# Shaping a minibinder against a Dysgonomonas adhesin-like protein

The target is a protein from an unclassified Dysgonomonas that contains a surface-adhesin protein E-like domain. The site spans several of its strands and the helices and loops beside them, mixing hydrophobic patches with charged side chains. The binder is a 63-residue minibinder.

Target sequence: MHKILFSFVFIFTTFLTYAQNTIDDKWKLFAVTEDGVEVYLDTTSIKRVNNEYRVLSKKVYATALAKENYKETFVAAFSKTEKKPEKVAKKMKRWDDLAYTIVEYSFDCLNKRFRTLTITDYSSKNKEIVKTKTPKNRGWTNIEGDDMGDLMRFFVCDYEQ

Starting binder: MRSRLRRRKRKLNLDALERAAERSNDPFDRRLLEKIKELKKKGVTFIDYFEDFILENAEAILQ

Co-folded model of the target and the binder:
């Protein structure tokens, strides 16, 4: 193969990488916890539905501690109805390759409250592990002070100034 | 009055966020930097983390 052919391939490879990076730039980092959860908003996903604003958030479990803390919530939930520890451990195997969670929220900006619509866990290979939808009768969470809801509201509930 | 969301308080790593935001010209990151400065001035060390939705629906997944 000639030197010109190698240069041509290199240029094409670099161009594709650049385009992919600009497409993925929709995820805006807005919080990082000390146990290693990186929290993003998809600013392109913000849409008005009736008097509410819906948004996607991505929670990346960047450390083993962050993954374990998240998985403990399922262990506790499964243990409510399954008393044999080995059966709980078997159910937990679907989260062995947990990488991130995508959450859909709905914000009532006027009343400073939000609710979770869906939670979807993903593997490092972008495969859906589980998708959970909010029960129809779930209530609102009030935003009270400087919390994660307030951080999201700060970016989601921007008005037309 | 129980929303079924569990609040977990976790420390917010403001230094990591500030480093990411100060290198960017993105308007989102510029607004974030102003919010970080406000939080540091207030001494905020925790964020609430909402996890009780998962607990509630994990039982439904098992059905």
């Amino acid at each position: 193969m000639h030197k010109i052919l190698f240069s041509f391939v290199f240029i094409f490879t670099t161009f594709l990488t650049y385009a992919q990076n600009t497409i993925d730039d929709k995820w805006k980092l807005f919080a990082v916890t000390e146990d290693g959860v990186e929290v993003y908003l998809d600013t392109t996903s913000i849409k008005r539905v009736n008097n509410e604003y819906r948004v996607l958030s991505k929670k990346v479990y960047a450390t083993a501690l962050a993954k374990e803390n998240y998985k403990e919530t399922f262990v506790a939930a499964f243990s409510k109805t399954e008393k044999k520890p080995e059966k709980v451990a078997k159910k937990m195997k679907r989260w062995d390759d947990l990488a991130y969670t995508i959450v859909e929220y709905s914000f009532d900006c006027l009343n400073k409250r939000f609710r979770t619509l869906t939670i979807t866990d993903y593997s490092s290979k972008n495969k859906e592990i589980v998708k959970t939808k909010t029960p129809k009768n779930r209530g609102w969470t009030n935003i009270e002070g400087d919390d994660m809801g307030d951080l999201m509201r700060f970016f989601v509930c921007d008005y037309e100034q | 009055m129980r929303s079924r969301l569990r609040r977990r308080k976790r420390k917010l790593n403001l230094d990591a966020l500030e480093r990411a935001a100060e290198r960017s010209n993105d308007p989102f990151d510029r607004r974030l930097l102003e919010k970080i400065k406000e939080l540091k001035k207030k001494g905020v060390t925790f964020i609430d983390y909402f996890e009780d939705f998962i607990l509630e629906n994990a039982e439904a997944i098992l059905q």

Every structure and binding outcome here is computed; nothing has been measured. Each mutant is built on the best design so far, the incumbent, and compared with it. Its swaps carry forward only if it becomes the new incumbent.

## 1. R31L

Arg31, in the binder's second helix, packs against target Phe154, hydrogen-bonds to its backbone and forms a salt bridge with Asp158. After R31L, the binder is predicted to bind more loosely. Leucine touches target Tyr159 instead. Its side chain can make neither polar bond, which probably explains the loss.

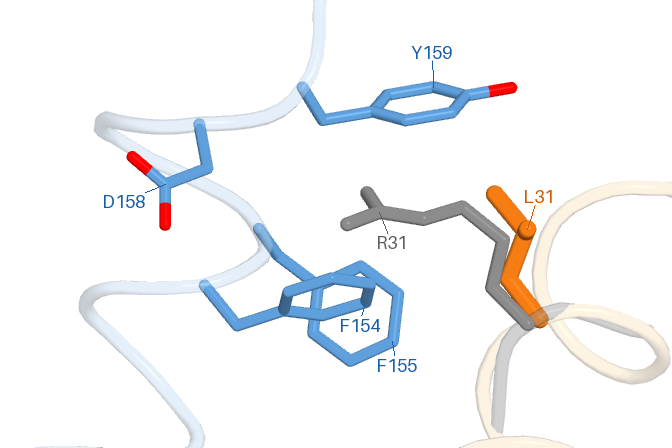
R31L beside target Phe154, Phe155, Asp158 and Tyr159, with the old side chain gray, the new one orange and target residues blue. Only one of the repeated predictions is pictured each time, with dashes for its possible hydrogen bonds; the description keeps to bonds found in a majority of the models.

## 2. L5V+F28Y+D48E

Binder Leu5, in a loop, touches target Phe114, Arg138 and Thr141. Phe28, in the second helix, lies against target Lys28, Phe30, Leu41, Thr43 and Phe155, while Asp48, in the second strand, meets Asp147. The prediction for L5V+F28Y+D48E is strongly affinity-reducing.

The pose shifts. Val5 has no lasting contact, Tyr28 loses target Phe30 and Leu41, and Glu48 makes a backbone hydrogen bond with Met148. Weakened hydrophobic packing is a plausible cause, though no swap is tested alone.

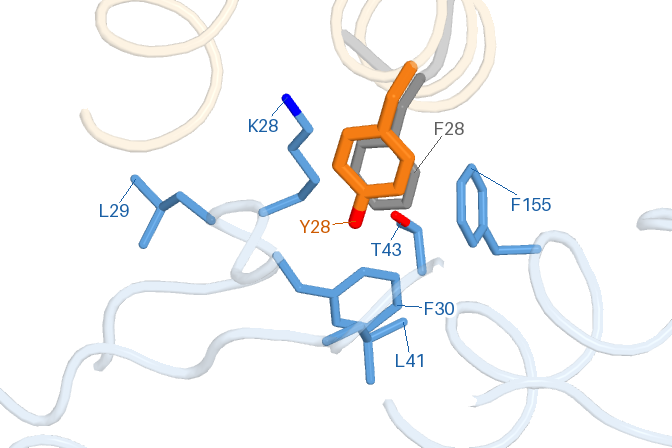
F28Y among target Lys28, Phe30, Leu41, Thr43 and Phe155.

## 3. R10Q+L32I+I47M

Arg10, in the binder's first strand, touches target Thr33 and pairs with Asp35. Leu32, in the second helix, contacts target Phe30 and Phe155, and Ile47, in the second strand, contacts Met148. Predicted affinity following R10Q+L32I+I47M turns out much lower.

In a shifted pose, Gln10 hydrogen-bonds to target Thr33 and Met47 moves to Asp147. Binder Ile32 and Phe28 both lose target Phe30, suggesting that this aromatic patch is sensitive to side-chain shape.

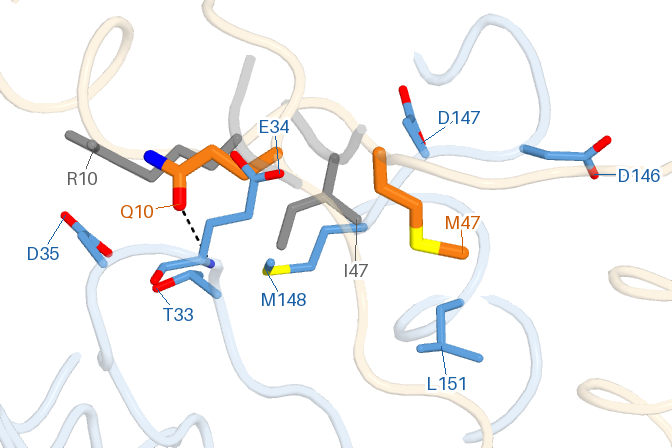
I47M and R10Q with target Thr33, Asp35, Asp147 and Met148.

## 4. F28Q+R31M+N57Y

Binder Phe28 covers the target's Phe30 and Phe155 patch, Arg31 holds Phe154 and Asp158, and Asn57, in the third helix, touches Thr132 and Pro135. Once F28Q+R31M+N57Y is introduced, the design is expected to be a far weaker binder. No reliable pose emerges, so new contacts cannot be read. Removing both an aromatic ring and a charge from the second helix may be responsible.

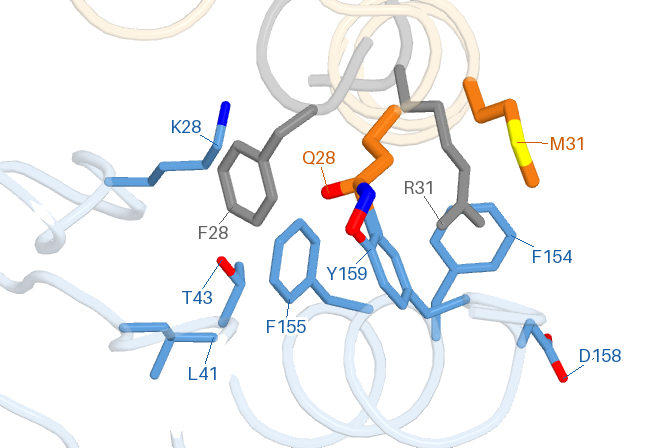
F28Q and R31M near target Leu41, Phe154, Phe155 and Asp158.

## 5. R10Q

This swap now comes alone, at the binder arginine that touches target Thr33 and pairs with Asp35. After R10Q, the binder is predicted to bind as before. Glutamine keeps Thr33 and replaces the salt bridge with a hydrogen bond. The charge seems dispensable, which points to L32I, I47M or their combination with it in mutant 3.

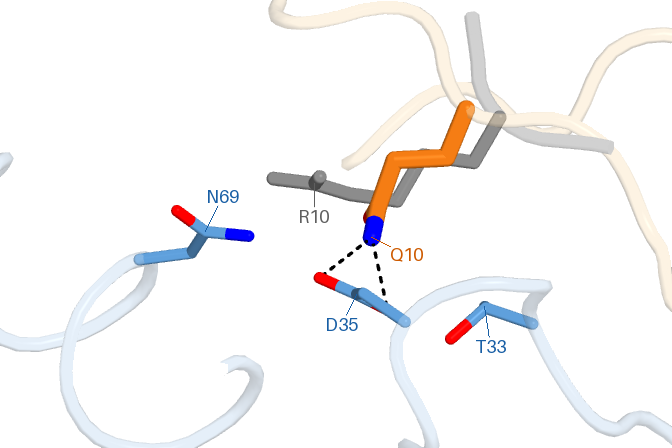
R10Q beside target Thr33, Asp35 and Asn69.

## 6. I54L

Ile54, in the binder's third helix, packs against target Tyr70, Phe74 and Ile119. I54L is predicted to be affinity-neutral. Leucine holds none of those contacts consistently, so this packing may contribute little in the incumbent's pose.

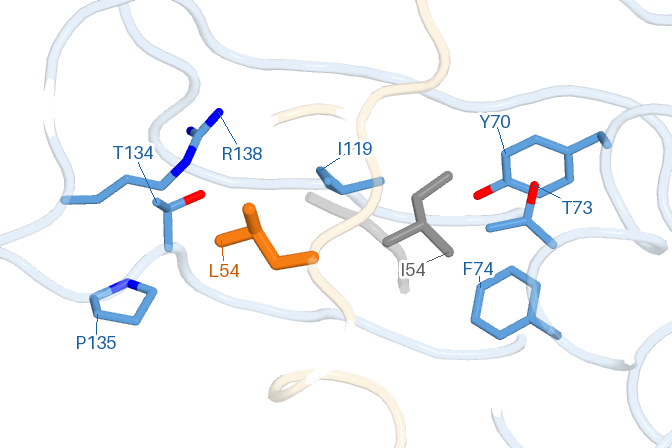
I54L near target Tyr70, Phe74 and Ile119.

## 7. K42M+Y49W+E56Q

Binder Lys42, in the second helix, pairs with target Asp146, and Glu56, in the third, with Arg138. Tyr49, in the second strand, touches target Val37 and Lys59. Computed affinity following K42M+Y49W+E56Q turns out essentially unchanged.

The pose shifts and both salt bridges go. Trp49 spreads onto target Thr33, Val39 and Met148, and Gln56 hydrogen-bonds to Thr134. The gains may simply offset the losses.

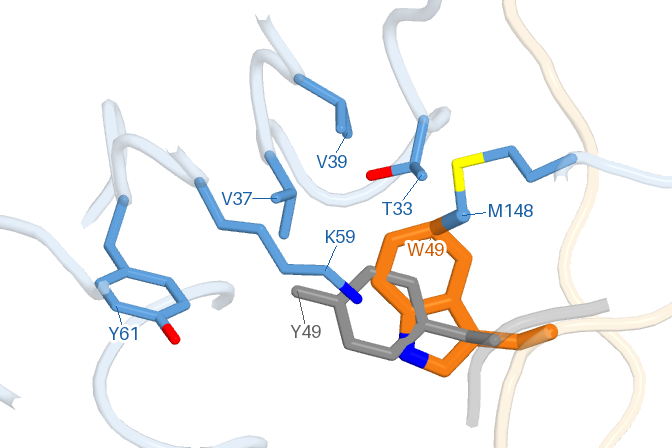
Y49W among target Thr33, Val37, Val39, Lys59 and Met148.

## 8. R4H

Arg4, in the binder's opening loop, makes a backbone hydrogen bond with target Arg138. With R4H, the modelled design is neither a tighter nor a weaker binder. Histidine also hydrogen-bonds to Arg138 and packs against it, apparently an adequate substitute.

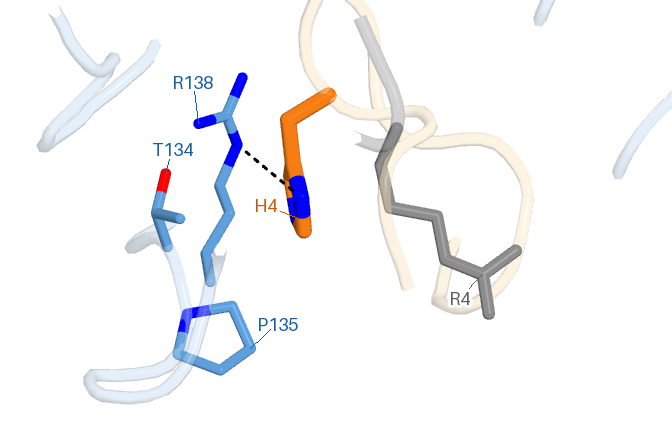
R4H near target Thr134, Pro135 and Arg138, with the old binder superimposed on the new pose.

## 9. D52E

Asp52, in the binder's third helix, forms a salt bridge with target Arg138. After D52E, the binder is expected to bind about as well as the incumbent. The longer glutamate finds no stable partner, while binder Arg8 pairs with target Glu72. The original bridge appears replaceable.

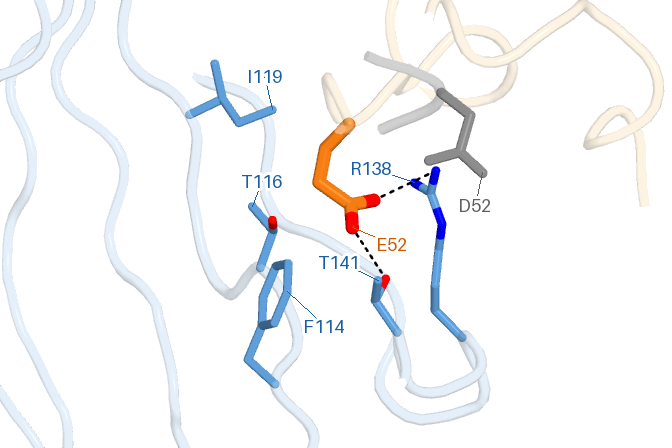
D52E near target Phe114, Thr116 and Arg138, with the old binder overlaid on the new pose.

## 10. R4Y+F28L+F53W

Binder Arg4 bonds to target Arg138, Phe28 sits on the patch around Phe30, and Phe53, in the third helix, touches Ile119 and Arg138. The prediction for R4Y+F28L+F53W is sharply affinity-reducing.

The pose shifts, Tyr4 and Leu28 lose steady contact, and Trp53 keeps only target Ile119. Binder Leu32 also leaves target Phe30. Tyrosine, glutamine and leucine at binder position 28 have all accompanied large losses, implicating that position without isolating it.

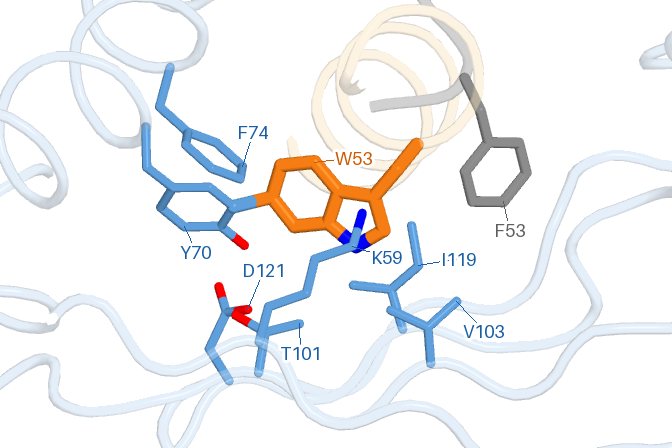
F53W near target Tyr70, Val103 and Ile119, with the old binder superimposed on the new pose.

## 11. L39Y+F53Y+L55Y

Leu39, in the binder's second helix, touches target Asp146. In the third helix, Phe53 meets target Ile119 and Arg138, and Leu55 meets Thr73 and Ala77. Predicted affinity following L39Y+F53Y+L55Y stays about level. Tyr39 adds target Leu151, Tyr53 only grazes Ile119, and Tyr55 keeps Ala77. These positions seem to have room for tyrosine without profiting overall.

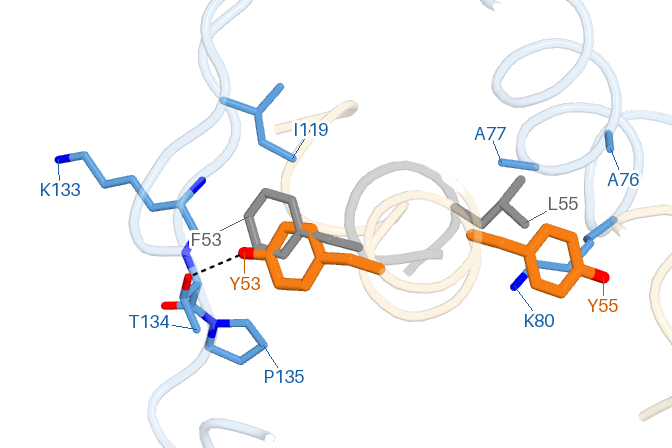
L55Y and F53Y near target Ala77, Lys80, Ile119 and Pro135.

## 12. F50A

Phe50, in the loop before the binder's third helix, contacts target Phe114, Thr141 and Met148. Once F50A is introduced, the binder is expected to be neither tighter nor weaker. The pose shifts, Ala50 touches target Ile119, and binder Phe46 picks up Thr33 and Met148. This repacking may compensate for the missing ring.

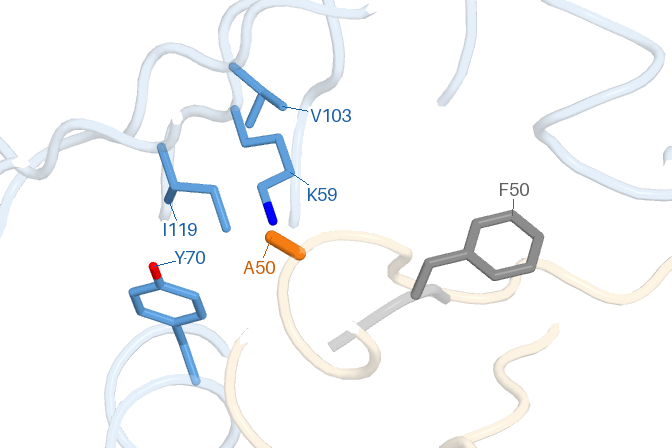
F50A near target Lys59, Val103 and Ile119, with the old binder overlaid on the new pose.

## 13. L32F

Binder Leu32 rests against target Phe30 and Phe155. After L32F, the binder is predicted to bind much more loosely. The ring keeps both contacts and adds Phe154, but its neighbors suffer: binder Phe28 loses target Lys28 and Phe30, and Arg31 loses its hydrogen bond to Phe154. Together with the isoleucine in mutant 3, this suggests that leucine's particular shape lets the neighboring side chains settle.

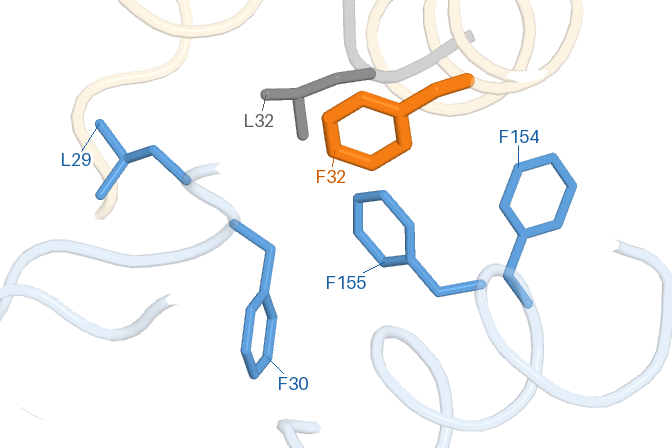
L32F beside target Leu29, Phe30, Phe154 and Phe155.

## 14. L12I

Leu12, in the binder's first strand, only brushes target Ala31 and Val32. L12I is predicted to be affinity-enhancing, and this mutant becomes the incumbent.

Isoleucine packs against target Ala31 and Met148. Binder Phe46 gains target Glu34 and Tyr49 gains Val39, although Ile47 leaves Met148 and contacts with Val32 and Thr33 are lost. Side chains branched at the beta carbon favor strands, which may help seat this segment against the target.

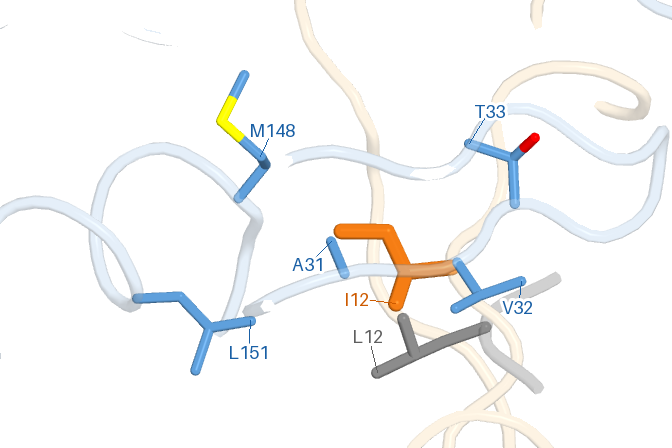
L12I among target Ala31, Val32, Thr33 and Met148.

## 15. K42Y

Lys42 of the new incumbent forms a salt bridge with target Asp146. Computed affinity following K42Y turns out about the same. Tyrosine makes no lasting contact, like methionine in mutant 7, so this bridge probably contributes little.

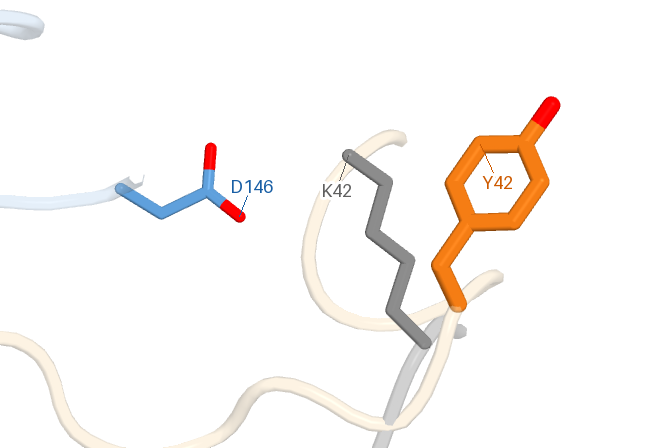
K42Y beside target Asp146.

## 16. K9R+V44K+L62A

Binder loop residue Lys9 touches target Asp35, while Val44, also in a loop, now has no steady partner. Leu62, ending the third helix, contacts target Phe78 and Lys91. With K9R+V44K+L62A, the design is predicted to bind neither more tightly nor more weakly.

In a shifted pose, Arg9 lets go and Ala62 keeps target Phe78. Lys44 pairs with target Asp147 as binder Lys42 loses Asp146, perhaps an even trade along this acidic loop.

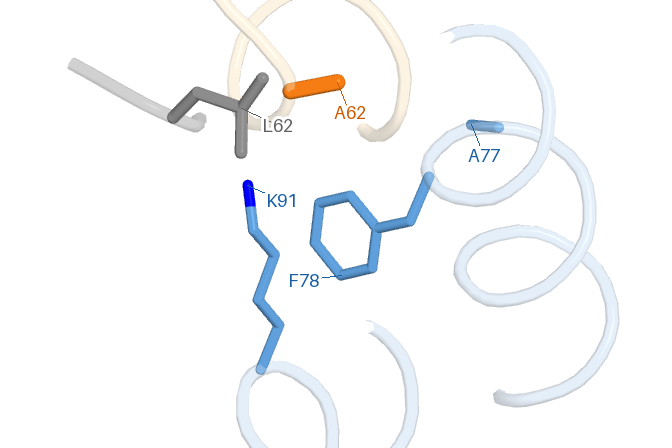
L62A near target Ala77, Phe78 and Lys91.

## 17. D48E+Y49F+L62I

In the incumbent, Asp48 makes a backbone hydrogen bond with target Met148. Tyr49 contacts target Thr33, Val39, Lys59 and Met148 and hydrogen-bonds to Lys59, while Leu62 touches Phe78 and Lys91. After D48E+Y49F+L62I, the binder is expected to bind more loosely.

Glu48 keeps the backbone bond and Ile62 adds target Arg94. Phe49, lacking the hydroxyl, loses Thr33 and the bond to Lys59. That may matter, but tryptophan was tolerated here in mutant 7, and the swaps are not separated.

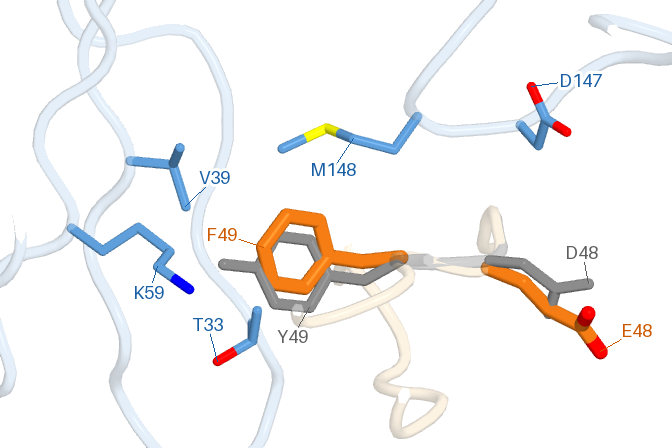
Y49F and D48E with target Thr33, Val39, Lys59 and Met148.

## 18. K11R+D29Y+I47S

Binder Lys11, in the first strand, pairs backbone to backbone with target Glu34. Asp29, in the second helix, skims target Leu29, and Ile47 now packs against Asp146, Asp147 and Leu151. The prediction for K11R+D29Y+I47S is strongly affinity-reducing.

Arg11 preserves the pairing, and Tyr29 packs on target Lys28 and Leu29, hydrogen-bonding to the latter's backbone. Small, polar Ser47 loses Leu151 and scarcely reaches the aspartates. Losing isoleucine's fit is a plausible cause, consistent with mutant 3 but not isolated.

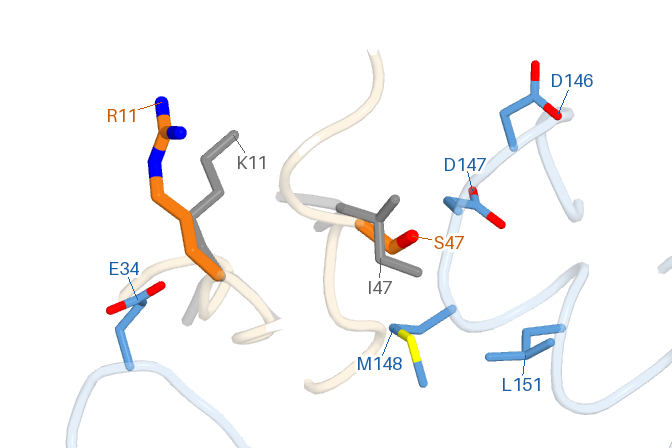
K11R and I47S with target Glu34, Asp146, Asp147 and Leu151.

## 19. N57R+A60R+L62A

All these swaps lie in the binder's third helix. Asn57 touches target Thr132, Ala60 has no steady contact, and Leu62 meets Phe78 and Lys91. Predicted affinity following N57R+A60R+L62A turns out higher, and the mutant replaces the incumbent.

The pose shifts. Arg57 forms a salt bridge with target Asp121 and hydrogen-bonds to Tyr70, Thr132 and the backbones of Ile119 and Val130. Arg60 reaches target Pro135, Ala62 fits against Ala77 and Phe78, and binder Phe53 gains Val103 and Tyr105. Arginine's reach and multiple hydrogen-bond donors make position 57 an attractive explanation, although the gain belongs to the swaps together.

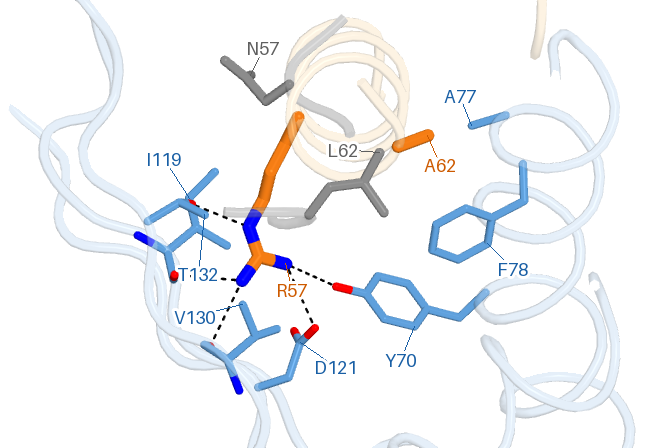
N57R and L62A with target Tyr70, Ala77, Phe78, Asp121 and Thr132.

## The final design and what the target favors

Mutant 19 is the best design overall, carrying L12I+N57R+A60R+L62A. Its modelled interface is confident, and it is predicted to bind far better than the starting design.

Final binder: MRSRLRRRKRKINLDALERAAERSNDPFDRRLLEKIKELKKKGVTFIDYFEDFILERAERIAQ

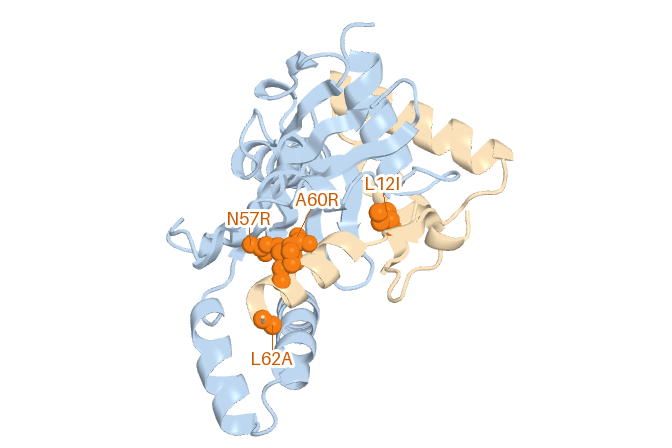
The final complex, with the target pale blue, the binder pale orange and side chains that differ from the start as orange spheres.

The predictions favor a closely fitted second helix over target Phe30, Phe154 and Phe155. Binder position 32 prefers leucine, and position 31 an arginine that can bond to the backbone of target Phe154. Phenylalanine appears preferred at 28, though it was only replaced alongside other swaps.

In the binder's strands, the predictions favor isoleucine at 12, against target Ala31 and Met148. Less directly, they support isoleucine at 47, beside target Leu151, and tyrosine or tryptophan at 49. In the third helix, they favor Arg57 reaching toward target Asp121, in company with Arg60 and Ala62.

The binder's salt bridges from positions 10, 42 and 52 appear optional, and positions 50 and 54 tolerate the swaps tried. The changes to avoid are extra bulk at 32, a hydrophobic replacement at 31 and, probably, a small polar residue at 47. Added contacts are a poor bargain when they displace the neighbors covering the target's aromatic patch.